# Side-chain swaps in a minibinder for a pyrroline-5-carboxylate reductase-type domain

The target was a bacterial protein containing a pyrroline-5-carboxylate reductase catalytic N-terminal domain. Its site was largely helical, with aliphatic side chains lying among charged and polar ones.

Target sequence: MTDKLGILGFGKLGTVLGQLAVNAGYDVYIAGPGATDKIALTADILLPQAHLMLAKEVLTQVDIVILAFPLGKYRELDPLLFKNKIVIDAMNYWWETDGRHPEFQDPAVSTSEMVQAHLSQSHVVKAFNHMGYHDLLDYADQSDPKKAIAVAADDVPSRTITAGIVKQFGFQPVILDSLAQGIKLEPGTNVFGADFNRAELLNAINHYFETDFGNEIFQSIKKHL

Starting minibinder, 63 residues: MKFPGLNMNEEEVRKWVEEKFEKYGIEALAEFEEFIEINKNRIPEKTKKYYLKVIEELRKKNQ

Co-folded model of the target and the binder:
Amino acid sequence: MTDKLGILGFGKLGTVLGQLAVNAGYDVYIAGPGATDKIALTADILLPQAHLMLAKEVLTQVDIVILAFPLGKYRELDPLLFKNKIVIDAMNYWWETDGRHPEFQDPAVSTSEMVQAHLSQSHVVKAFNHMGYHDLLDYADQSDPKKAIAVAADDVPSRTITAGIVKQFGFQPVILDSLAQGIKLEPGTNVFGADFNRAELLNAINHYFETDFGNEIFQSIKKHL
Amino acid sequence: MKFPGLNMNEEEVRKWVEEKFEKYGIEALAEFEEFIEINKNRIPEKTKKYYLKVIEELRKKNQ
């Protein structure tokens, strides 16, 4: 019996996470933005082992799905299709590409919490967002030291399953025991793009509010209490 | 099953690139360049040269 994994988004991050999933032995189901002929070419060359289909069809096949498409489109997801699923949020907000969204301007609210609010009957877990796609592929086979991937979620079973996936992809998981802590992994933080091992990642997370960026977030949170 | 194409000889590379070129046309060549780029730190230099040679030949032939 082969475990199934869904991926919504067939850009570079989705492609690499698909390759890691295939290498880990998952039966991979992937969807792109819609232009089937161009997506078929990409899949046949970059991810020939995966099942290419429409996003709603992927969601019928899998209980665990990775979101790897532009974050600005998250409200287009039909929440009813995600009921009871583990939703691994690998997305990042880039205002240059996603446009300006007032809800993303609040420095005290993480983007994964907004995704969780939209997919309210699912279990959102933040993982794989803070390492670039080249580094994910290159470091997956590195054993000394292993690179670390943070896993932030409110739901304990979903967090545990996702940490297992992080391990199977070749990384050491670092648990954050709330989804809100995913703010420490977003673009602009000292974690984002740093490619830390476990000890380095734990240190960065534990001292987040001592950085200039984290202190600004802390002061913003204090103003709204 | 692992990622095909990372450790192939010249004949295997040529067969694969020509097969996809026949199926998808010239756009397949750009996707093989993307395959090389994504795998740039994992693909043996000799294998990379096999891909680039076939891609160049097919582009010249179909100008």
């Amino acid at each position: 019996m082969t475990d199934k994994l869904g991926i919504l988004g067939f850009g570079k991050l989705g492609t690499v996470l698909g390759q890691l999933a295939v290498n880990a032995g998952y039966d991979v189901y992937i969807a792109g933005p819609g232009a089937t002929d161009k997506i078929a070419l990409t899949a046949d060359i970059l991810l020939p082992q995966a099942h290419l289909m429409l996003a709603k069809e992927v969601l019928t096949q899998v209980d665990i799905v990775i979101l790897a498409f532009p974050l600005g489109k998250y409200r287009e997801l039909d929440p009813l299709l995600f009921k009871n699923k583990i939703v691994i949020d690998a997305m990042n907000y880039w205002w240059e590409t996603d446009g300006r969204h007032p809800e993303f301007q609040d420095p005290a609210v993480s983007t994964s919490e907004m995704v969780q609010a939209h997919l309210s009957q699912s279990h959102v877990v933040k993982a794989f967002n803070h390492m670039g796609y080249h580094d994910l592929l290159d470091y997956a086979d590195q054993s000394d030291p292993k690179k670390a991937i943070a896993v932030a979620a409110d739901d304990v079973p979903s967090r545990t399953i996702t940490a297992g996936i992080v391990k199977q992809f070749g990384f050491q998981p670092v648990i954050l025991d709330s989804l809100a802590q995913g703010i420490k992994l977003e673009p602009g933080t000292n974690v984002f793009g740093a490619d830390f091992n476990r000890a380095e990642l734990l240190n960065a997370i534990n001292h987040y509010f001592e950085t200039d960026f984290g202190n600004e977030i802390f002061q913003s949170i204090k103003k709204h209490l | 099953m692992k990622f095909p194409g990372l450790n192939m000889n010249e004949e295997e590379v040529r067969k694969w690139v020509e097969e996809k070129f026949e199926k998808y046309g010239i756009e397949a060549l750009a996707e093989f360049e993307e395959f090389i780029e994504i795998n740039k730190n994992r693909i043996p230099e000799k294998t990379k040269k096999y891909y680039l040679k076939v891609i160049e030949e097919l582009r010249k032939k179909n100008q």

The binder's first two helices met target L41, D44, I45 and L46. Its second helix also reached target K12, H134, L137 and D138, while its N-terminal loop lay against target Q19 and Q49. All structures and binding outcomes described here were predicted by computer, not measured. Each design was made from the best one so far, the incumbent, and compared with it.

## E11K, E34G and Y50W

Binder E34, on the second helix, formed a salt bridge with target K12, whereas E11 and Y50, on the first and third, had no lasting contact. With the three swaps, the modelled interaction got weaker. None of the new residues engaged the target. The lost ion pair and glycine's tendency to loosen helices were plausible causes, although the other swaps may have contributed.

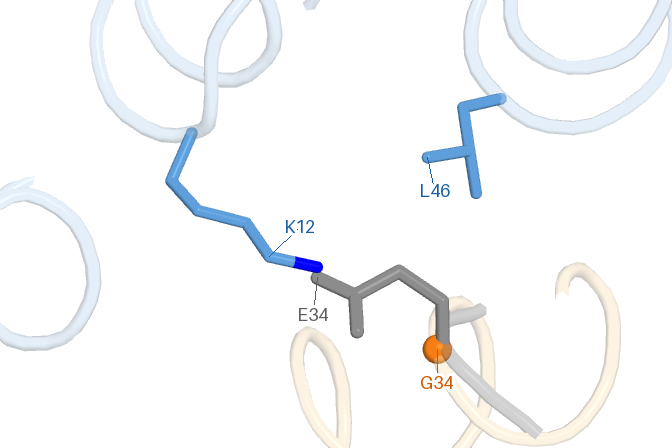
E34G beside target K12 and L46, with the old side chain in gray, the new residue in orange and target residues in blue. These views use one predicted model apiece and draw its polar contacts as dashes; a bond that most other predictions lack is treated as absent in the text.

## K20H, E37N and R42F

On the first helix, binder K20 paired with target D44 and leaned on I45; on the second, E37 and R42 touched target H134 and L137, respectively. The design brought a predicted loss. H20 kept only target I45, N37 scarcely reached target H134, and F42 lay against target L137 and Q142. Three charges disappeared together, so the cost could not be assigned to one.

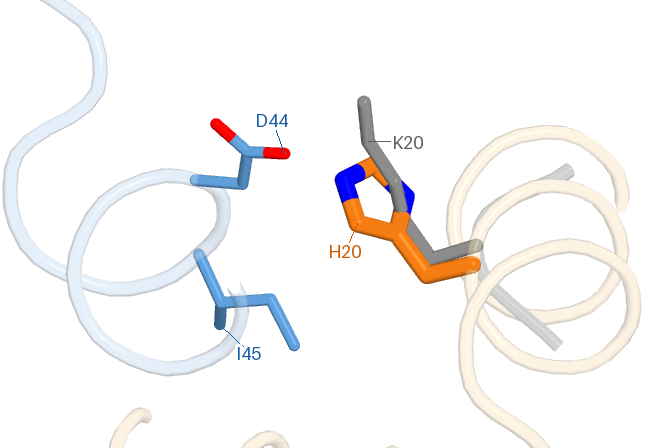
K20H with target D44 and I45.

## K2S, Y24G and I38H

Binder Y24, on the first helix, covered target A40, L41 and D44 and hydrogen-bonded to the last. Loop residue K2 grazed target N23, and I38, on the second helix, lightly touched a patch including target V16, L46, Y133 and L137. The predicted loss was large, and the binder could no longer be placed reliably. Removing the tyrosine ring or putting polar histidine into largely nonpolar surroundings might each have been responsible.

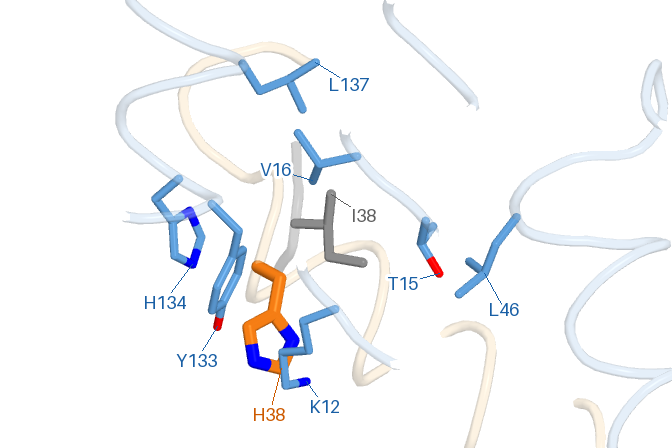
I38H, overlaid on the incumbent's pose, among target K12, T15, V16, L46, Y133, H134 and L137.

## E31V

The binder's second helix held E31 against target L41, T42 and I45. Valine made the modelled interaction stronger, and this design became the incumbent. V31 kept target L41 and I45 and exchanged T42 for L46. A compact hydrocarbon side chain probably suited this aliphatic patch better than a carboxylate, which is costly to withdraw from water.

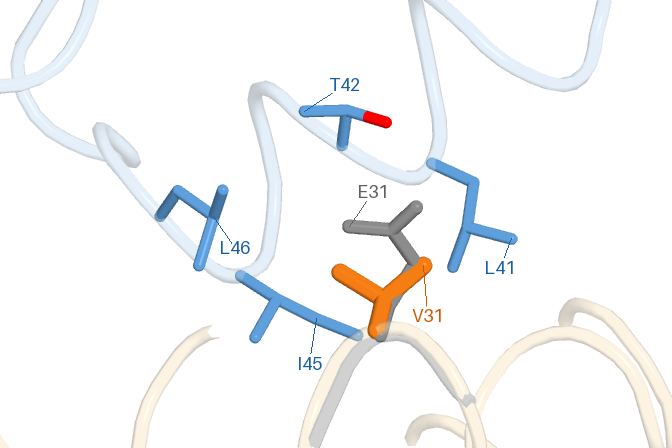
E31V with target L41, T42, I45 and L46.

## F3Y

In the new incumbent, loop residue F3 rested on target Q19, L47 and Q49. Adding a hydroxyl left predicted binding essentially unchanged, and the swap was not kept. Y3 hydrogen-bonded to the backbone of target Q19 and touched N23, but left L47 and Q49. The new contacts may simply have offset the old.

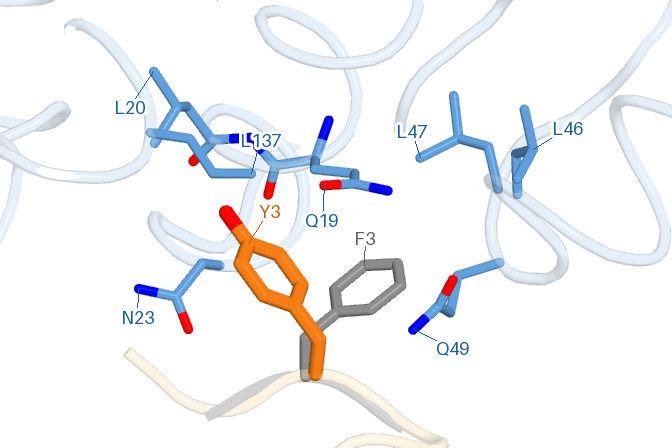
F3Y amid target residues including Q19, N23, L47 and Q49.

## A28L

Binder A28, on the second helix, only brushed target L41 and I45. Enlarging it to leucine produced a predicted loss. L28 packed against both residues, and further contacts appeared elsewhere, so the contacts did not explain the result. The larger side chain may have fitted only with some strain.

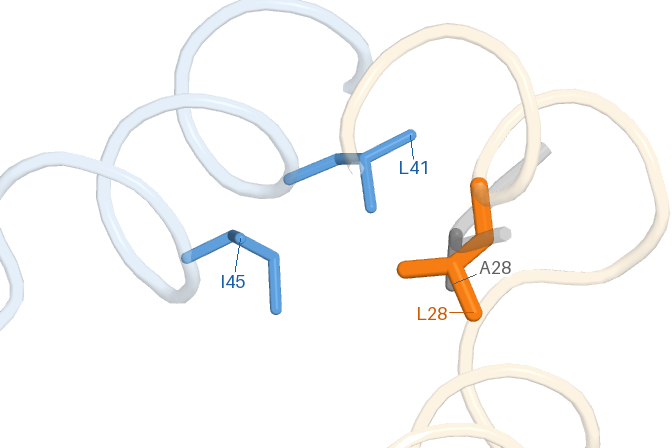
A28L with target L41 and I45.

## F3T, Y24F and N41K

Binder F3 lay on target Q19, L47 and Q49, while Y24 and N41 hydrogen-bonded to target D44 and D138, respectively. The modelled interaction became much weaker. T3 hardly reached target Q19, and K41 traded its hydrogen bond for a salt bridge with target D135. F24 retained its packing but could not hydrogen-bond to target D44, which also lost its salt bridge with binder K23. Damage at several places probably added up.

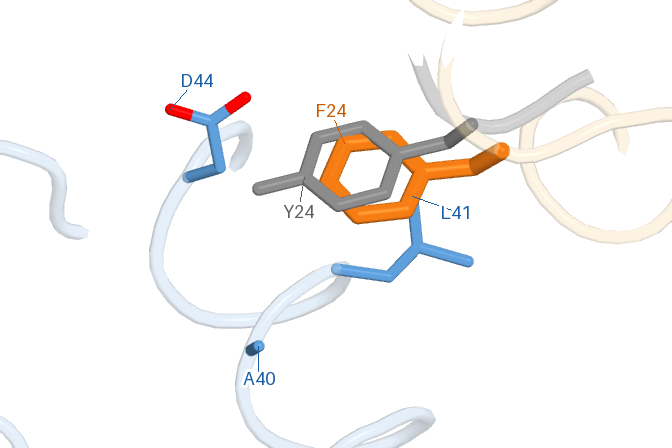
Y24F with target A40, L41 and D44.

## Y24F, F35Y and E37D

Here the swap at Y24, partner of target D44, came with two on the second helix, where F35 touched target L46 and E37 made a backbone hydrogen bond with target H134. A large predicted loss followed. Y35 and D37 preserved those contacts, and D37 even added bonds to target K12 and Y133. The missing Y24 hydroxyl, common to this design and the previous one, was a natural suspect, though a new hydroxyl beside nonpolar target L46 could also have hurt.

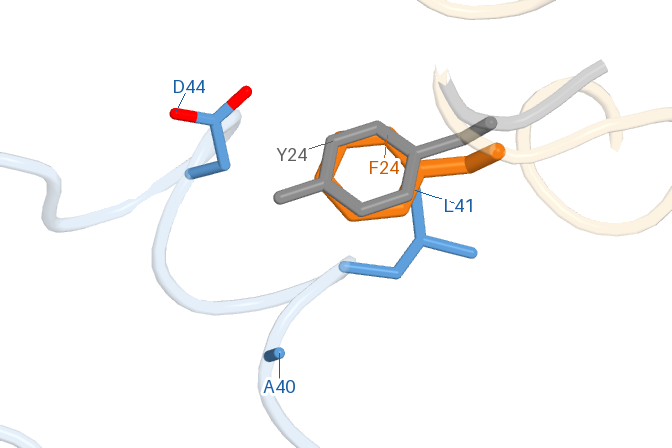
Y24F in this design, near target A40, L41 and D44.

## P4Y, K40R and Y50D

Binder P4, in the N-terminal loop, touched target Q49, and K40, on the second helix, touched target H134; Y50 had no regular partner. Together the swaps gave a predicted gain, and all were carried forward. Y4 spread over target P48 and Q49, making a backbone hydrogen bond with the latter. R40 hydrogen-bonded to target H134 and formed a salt bridge with D138. Either the broad ring or the far-reaching guanidinium group could have helped, but no swap was tested alone.

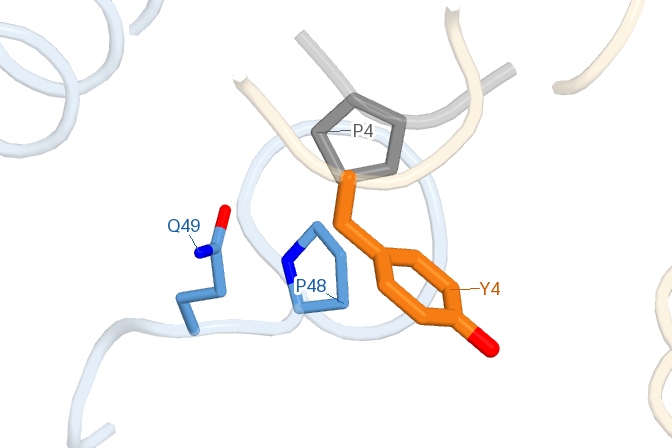
P4Y with target P48 and Q49.

## K20L

Binder K20 lay along target D44 and I45, pairing its charge with the aspartate. Leucine made no appreciable difference to the modelled interaction, so lysine stayed. L20 touched only target I45, which binder F35 now reached too. The salt bridge appeared dispensable, at least when nonpolar packing remained.

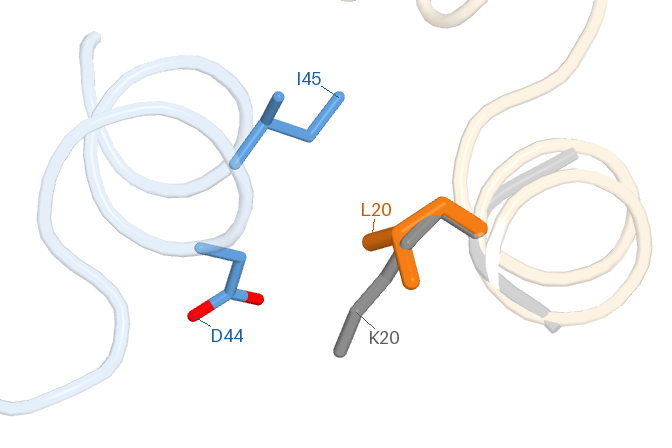
K20L with target D44 and I45.

## P44E

Binder P44 sat in the loop after the second helix, with no persistent target contact. Predicted binding held level with glutamate, and the incumbent stood. E44 found no partner either, suggesting that this position mattered little to recognition.

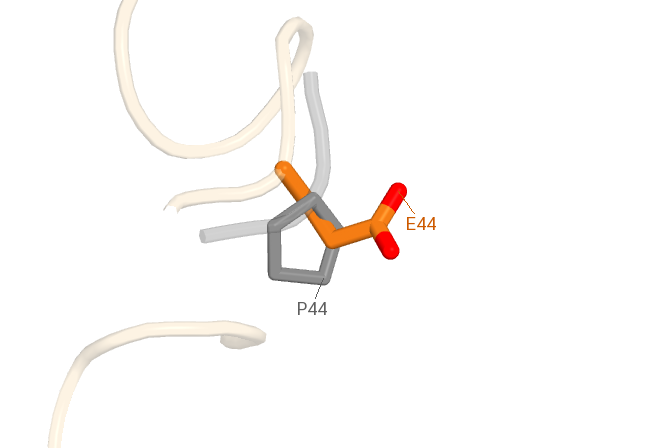
P44E, with no target residue near enough to draw.

## K20L, K46E and L52K

The swap of K20, neighbour of target D44 and I45, was joined by two on the binder's third helix, where K46 and L52 did not engage the target. There was neither a clear predicted gain nor a loss, and nothing was kept. L20 touched both target residues without the salt bridge, while E46 and K52 remained off the interface, consistent with tolerance at all three positions.

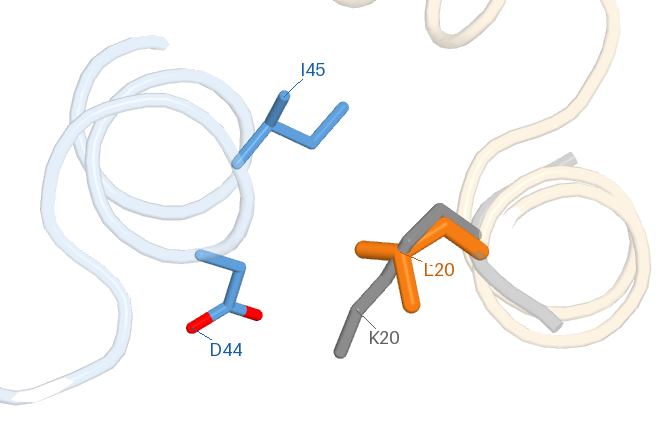
K20L in this design, beside target D44 and I45.

## L6A

Binder L6, in the N-terminal loop, had no stable hold on the target. Trimming it left the modelled interaction about as strong, and the incumbent was retained. A6 made no contact, but binder F3 slipped off target V22 and L47, and Y4 lost its backbone bond with target Q49. Those loop contacts were apparently worth little.

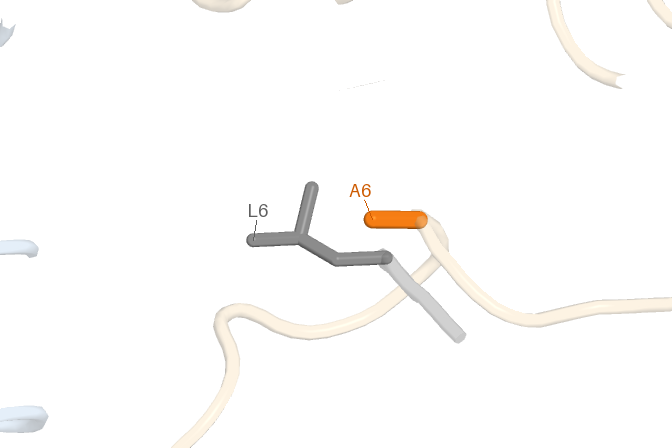
L6A, with no target residue close enough to show.

## M1Y, K20V and E27I

Binder M1 skimmed target N23, K20 met target D44 and I45, and E27, on the second helix, grazed target L41. These swaps weakened the modelled interaction. Y1 found no steady partner, V20 kept only target I45, and I27 settled against target L41. Since leucine had been tolerated at position 20, the missing salt bridge was an unlikely sole cause; valine's poorer fit to a helix, or either other swap, may have mattered.

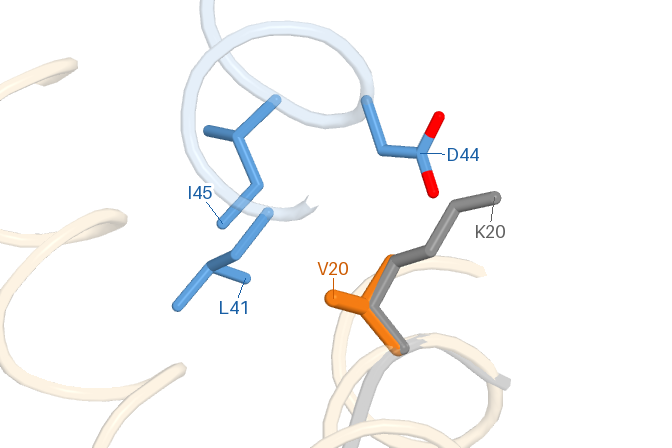
K20V with target L41, D44 and I45.

## F3I, L6A and K46E

Binder F3 now touched target Q19, V22, L47 and P48, while L6 and K46 stayed clear of the interface. The outcome was a predicted gain, making this design the incumbent. I3 kept only target Q19 and binder Y4 left target Q49, but binder M1 gained packing against target Q19, L20 and L137. The loop may have rearranged to seat methionine on nonpolar surface. The other two swaps had appeared in neutral designs, which pointed toward F3I without isolating it.

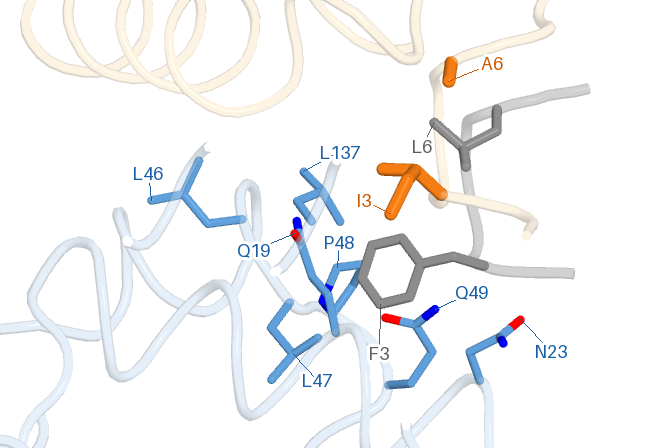
F3I and L6A with target residues including Q19, L47, P48, Q49 and L137.

## I3L, F32L and R40K

Binder I3 touched target Q19; on the second helix, F32 rested on target I45 and R40 hydrogen-bonded to target H134. The three conservative swaps resulted in a predicted loss. Both leucines kept their positions' partners, but K40 touched target H134 without the hydrogen bond, and binder M1, Y24 and E34 each shed some packing. The lost bond or subtle changes of shape could have accounted for it.

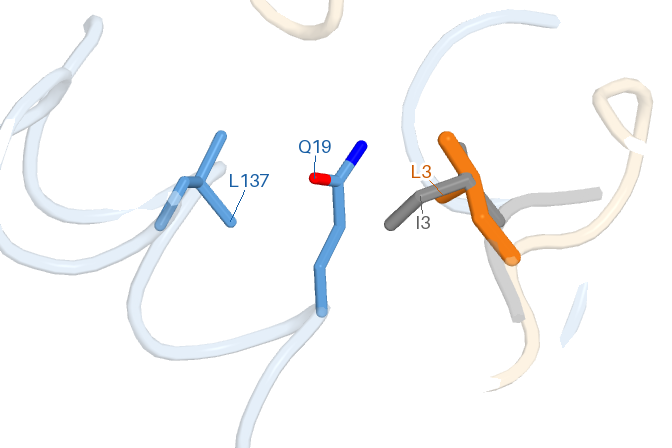
I3L with target Q19 and L137.

## Y4G, V31E and E34K

Binder Y4 lay on target P48, V31 on target L41, I45 and L46, and E34 paired with target K12. The modelled interaction got far weaker. G4 lost contact, and K34 put a positive charge where an acid had met target K12. E31 bonded to target K38 and T42 but abandoned I45 and L46. Undoing the earlier valine gain probably contributed, perhaps compounded by charge repulsion and a looser loop.

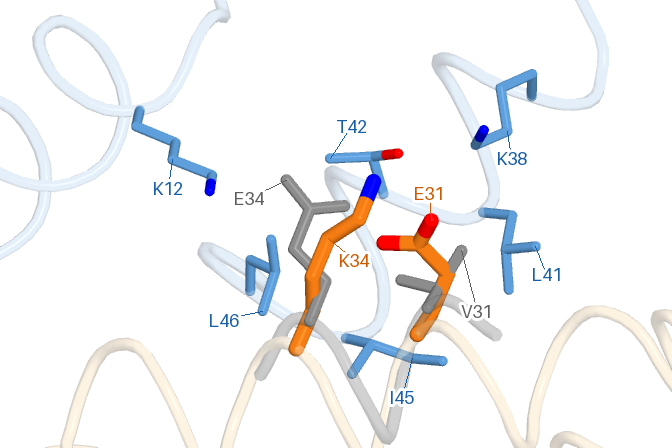
V31E and E34K with target K12, K38, L41, T42, I45 and L46.

## The final design: F3I, P4Y, L6A, E31V, K40R, K46E and Y50D

The best design overall was the incumbent established by F3I, L6A and K46E. Its interface was confidently modelled, and its predicted interaction was much stronger than that of the starting binder.

Final sequence: MKIYGANMNEEEVRKWVEEKFEKYGIEALAVFEEFIEINRNRIPEETKKDYLKVIEELRKKNQ

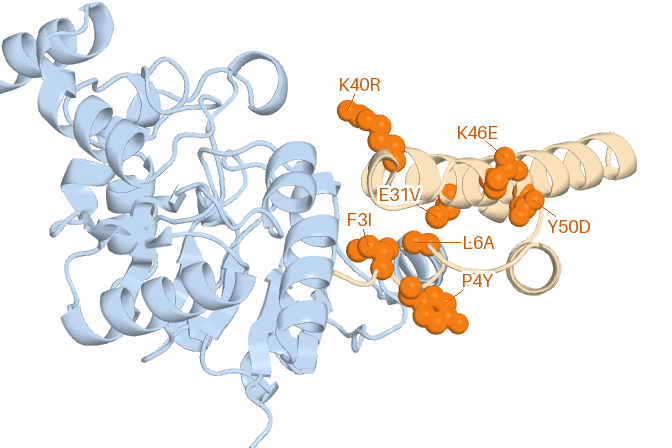
The whole final complex, with the target in pale blue, the binder in pale orange and side chains that differ from the start as orange spheres.

## What the target wanted from a binder

The predictions favored nonpolar cover for target L41, I45 and L46: valine at binder position 31, the only gain traced to a single swap, alongside aromatic W16, F32 and F35. Around that core, evidence from combined swaps favored tyrosine at 24 for target D44, an acid at 34 for target K12, and arginine at 40 for target H134. In the binder's loop, the preferred combination placed M1 on target L20 and L137, I3 on target Q19, and Y4 on target P48.

Binder positions 6, 44, 46 and 52 tolerated the swaps tried, and position 20 accepted leucine. The predictions disfavored glutamate at 31 and leucine at 28 and, less certainly, loss of the hydroxyl at 24, glycine or lysine at 34, and histidine at 38. Extra contacts alone did not reliably strengthen the modelled interaction; matching each side chain's size and polarity to the surface it faced seemed to matter more.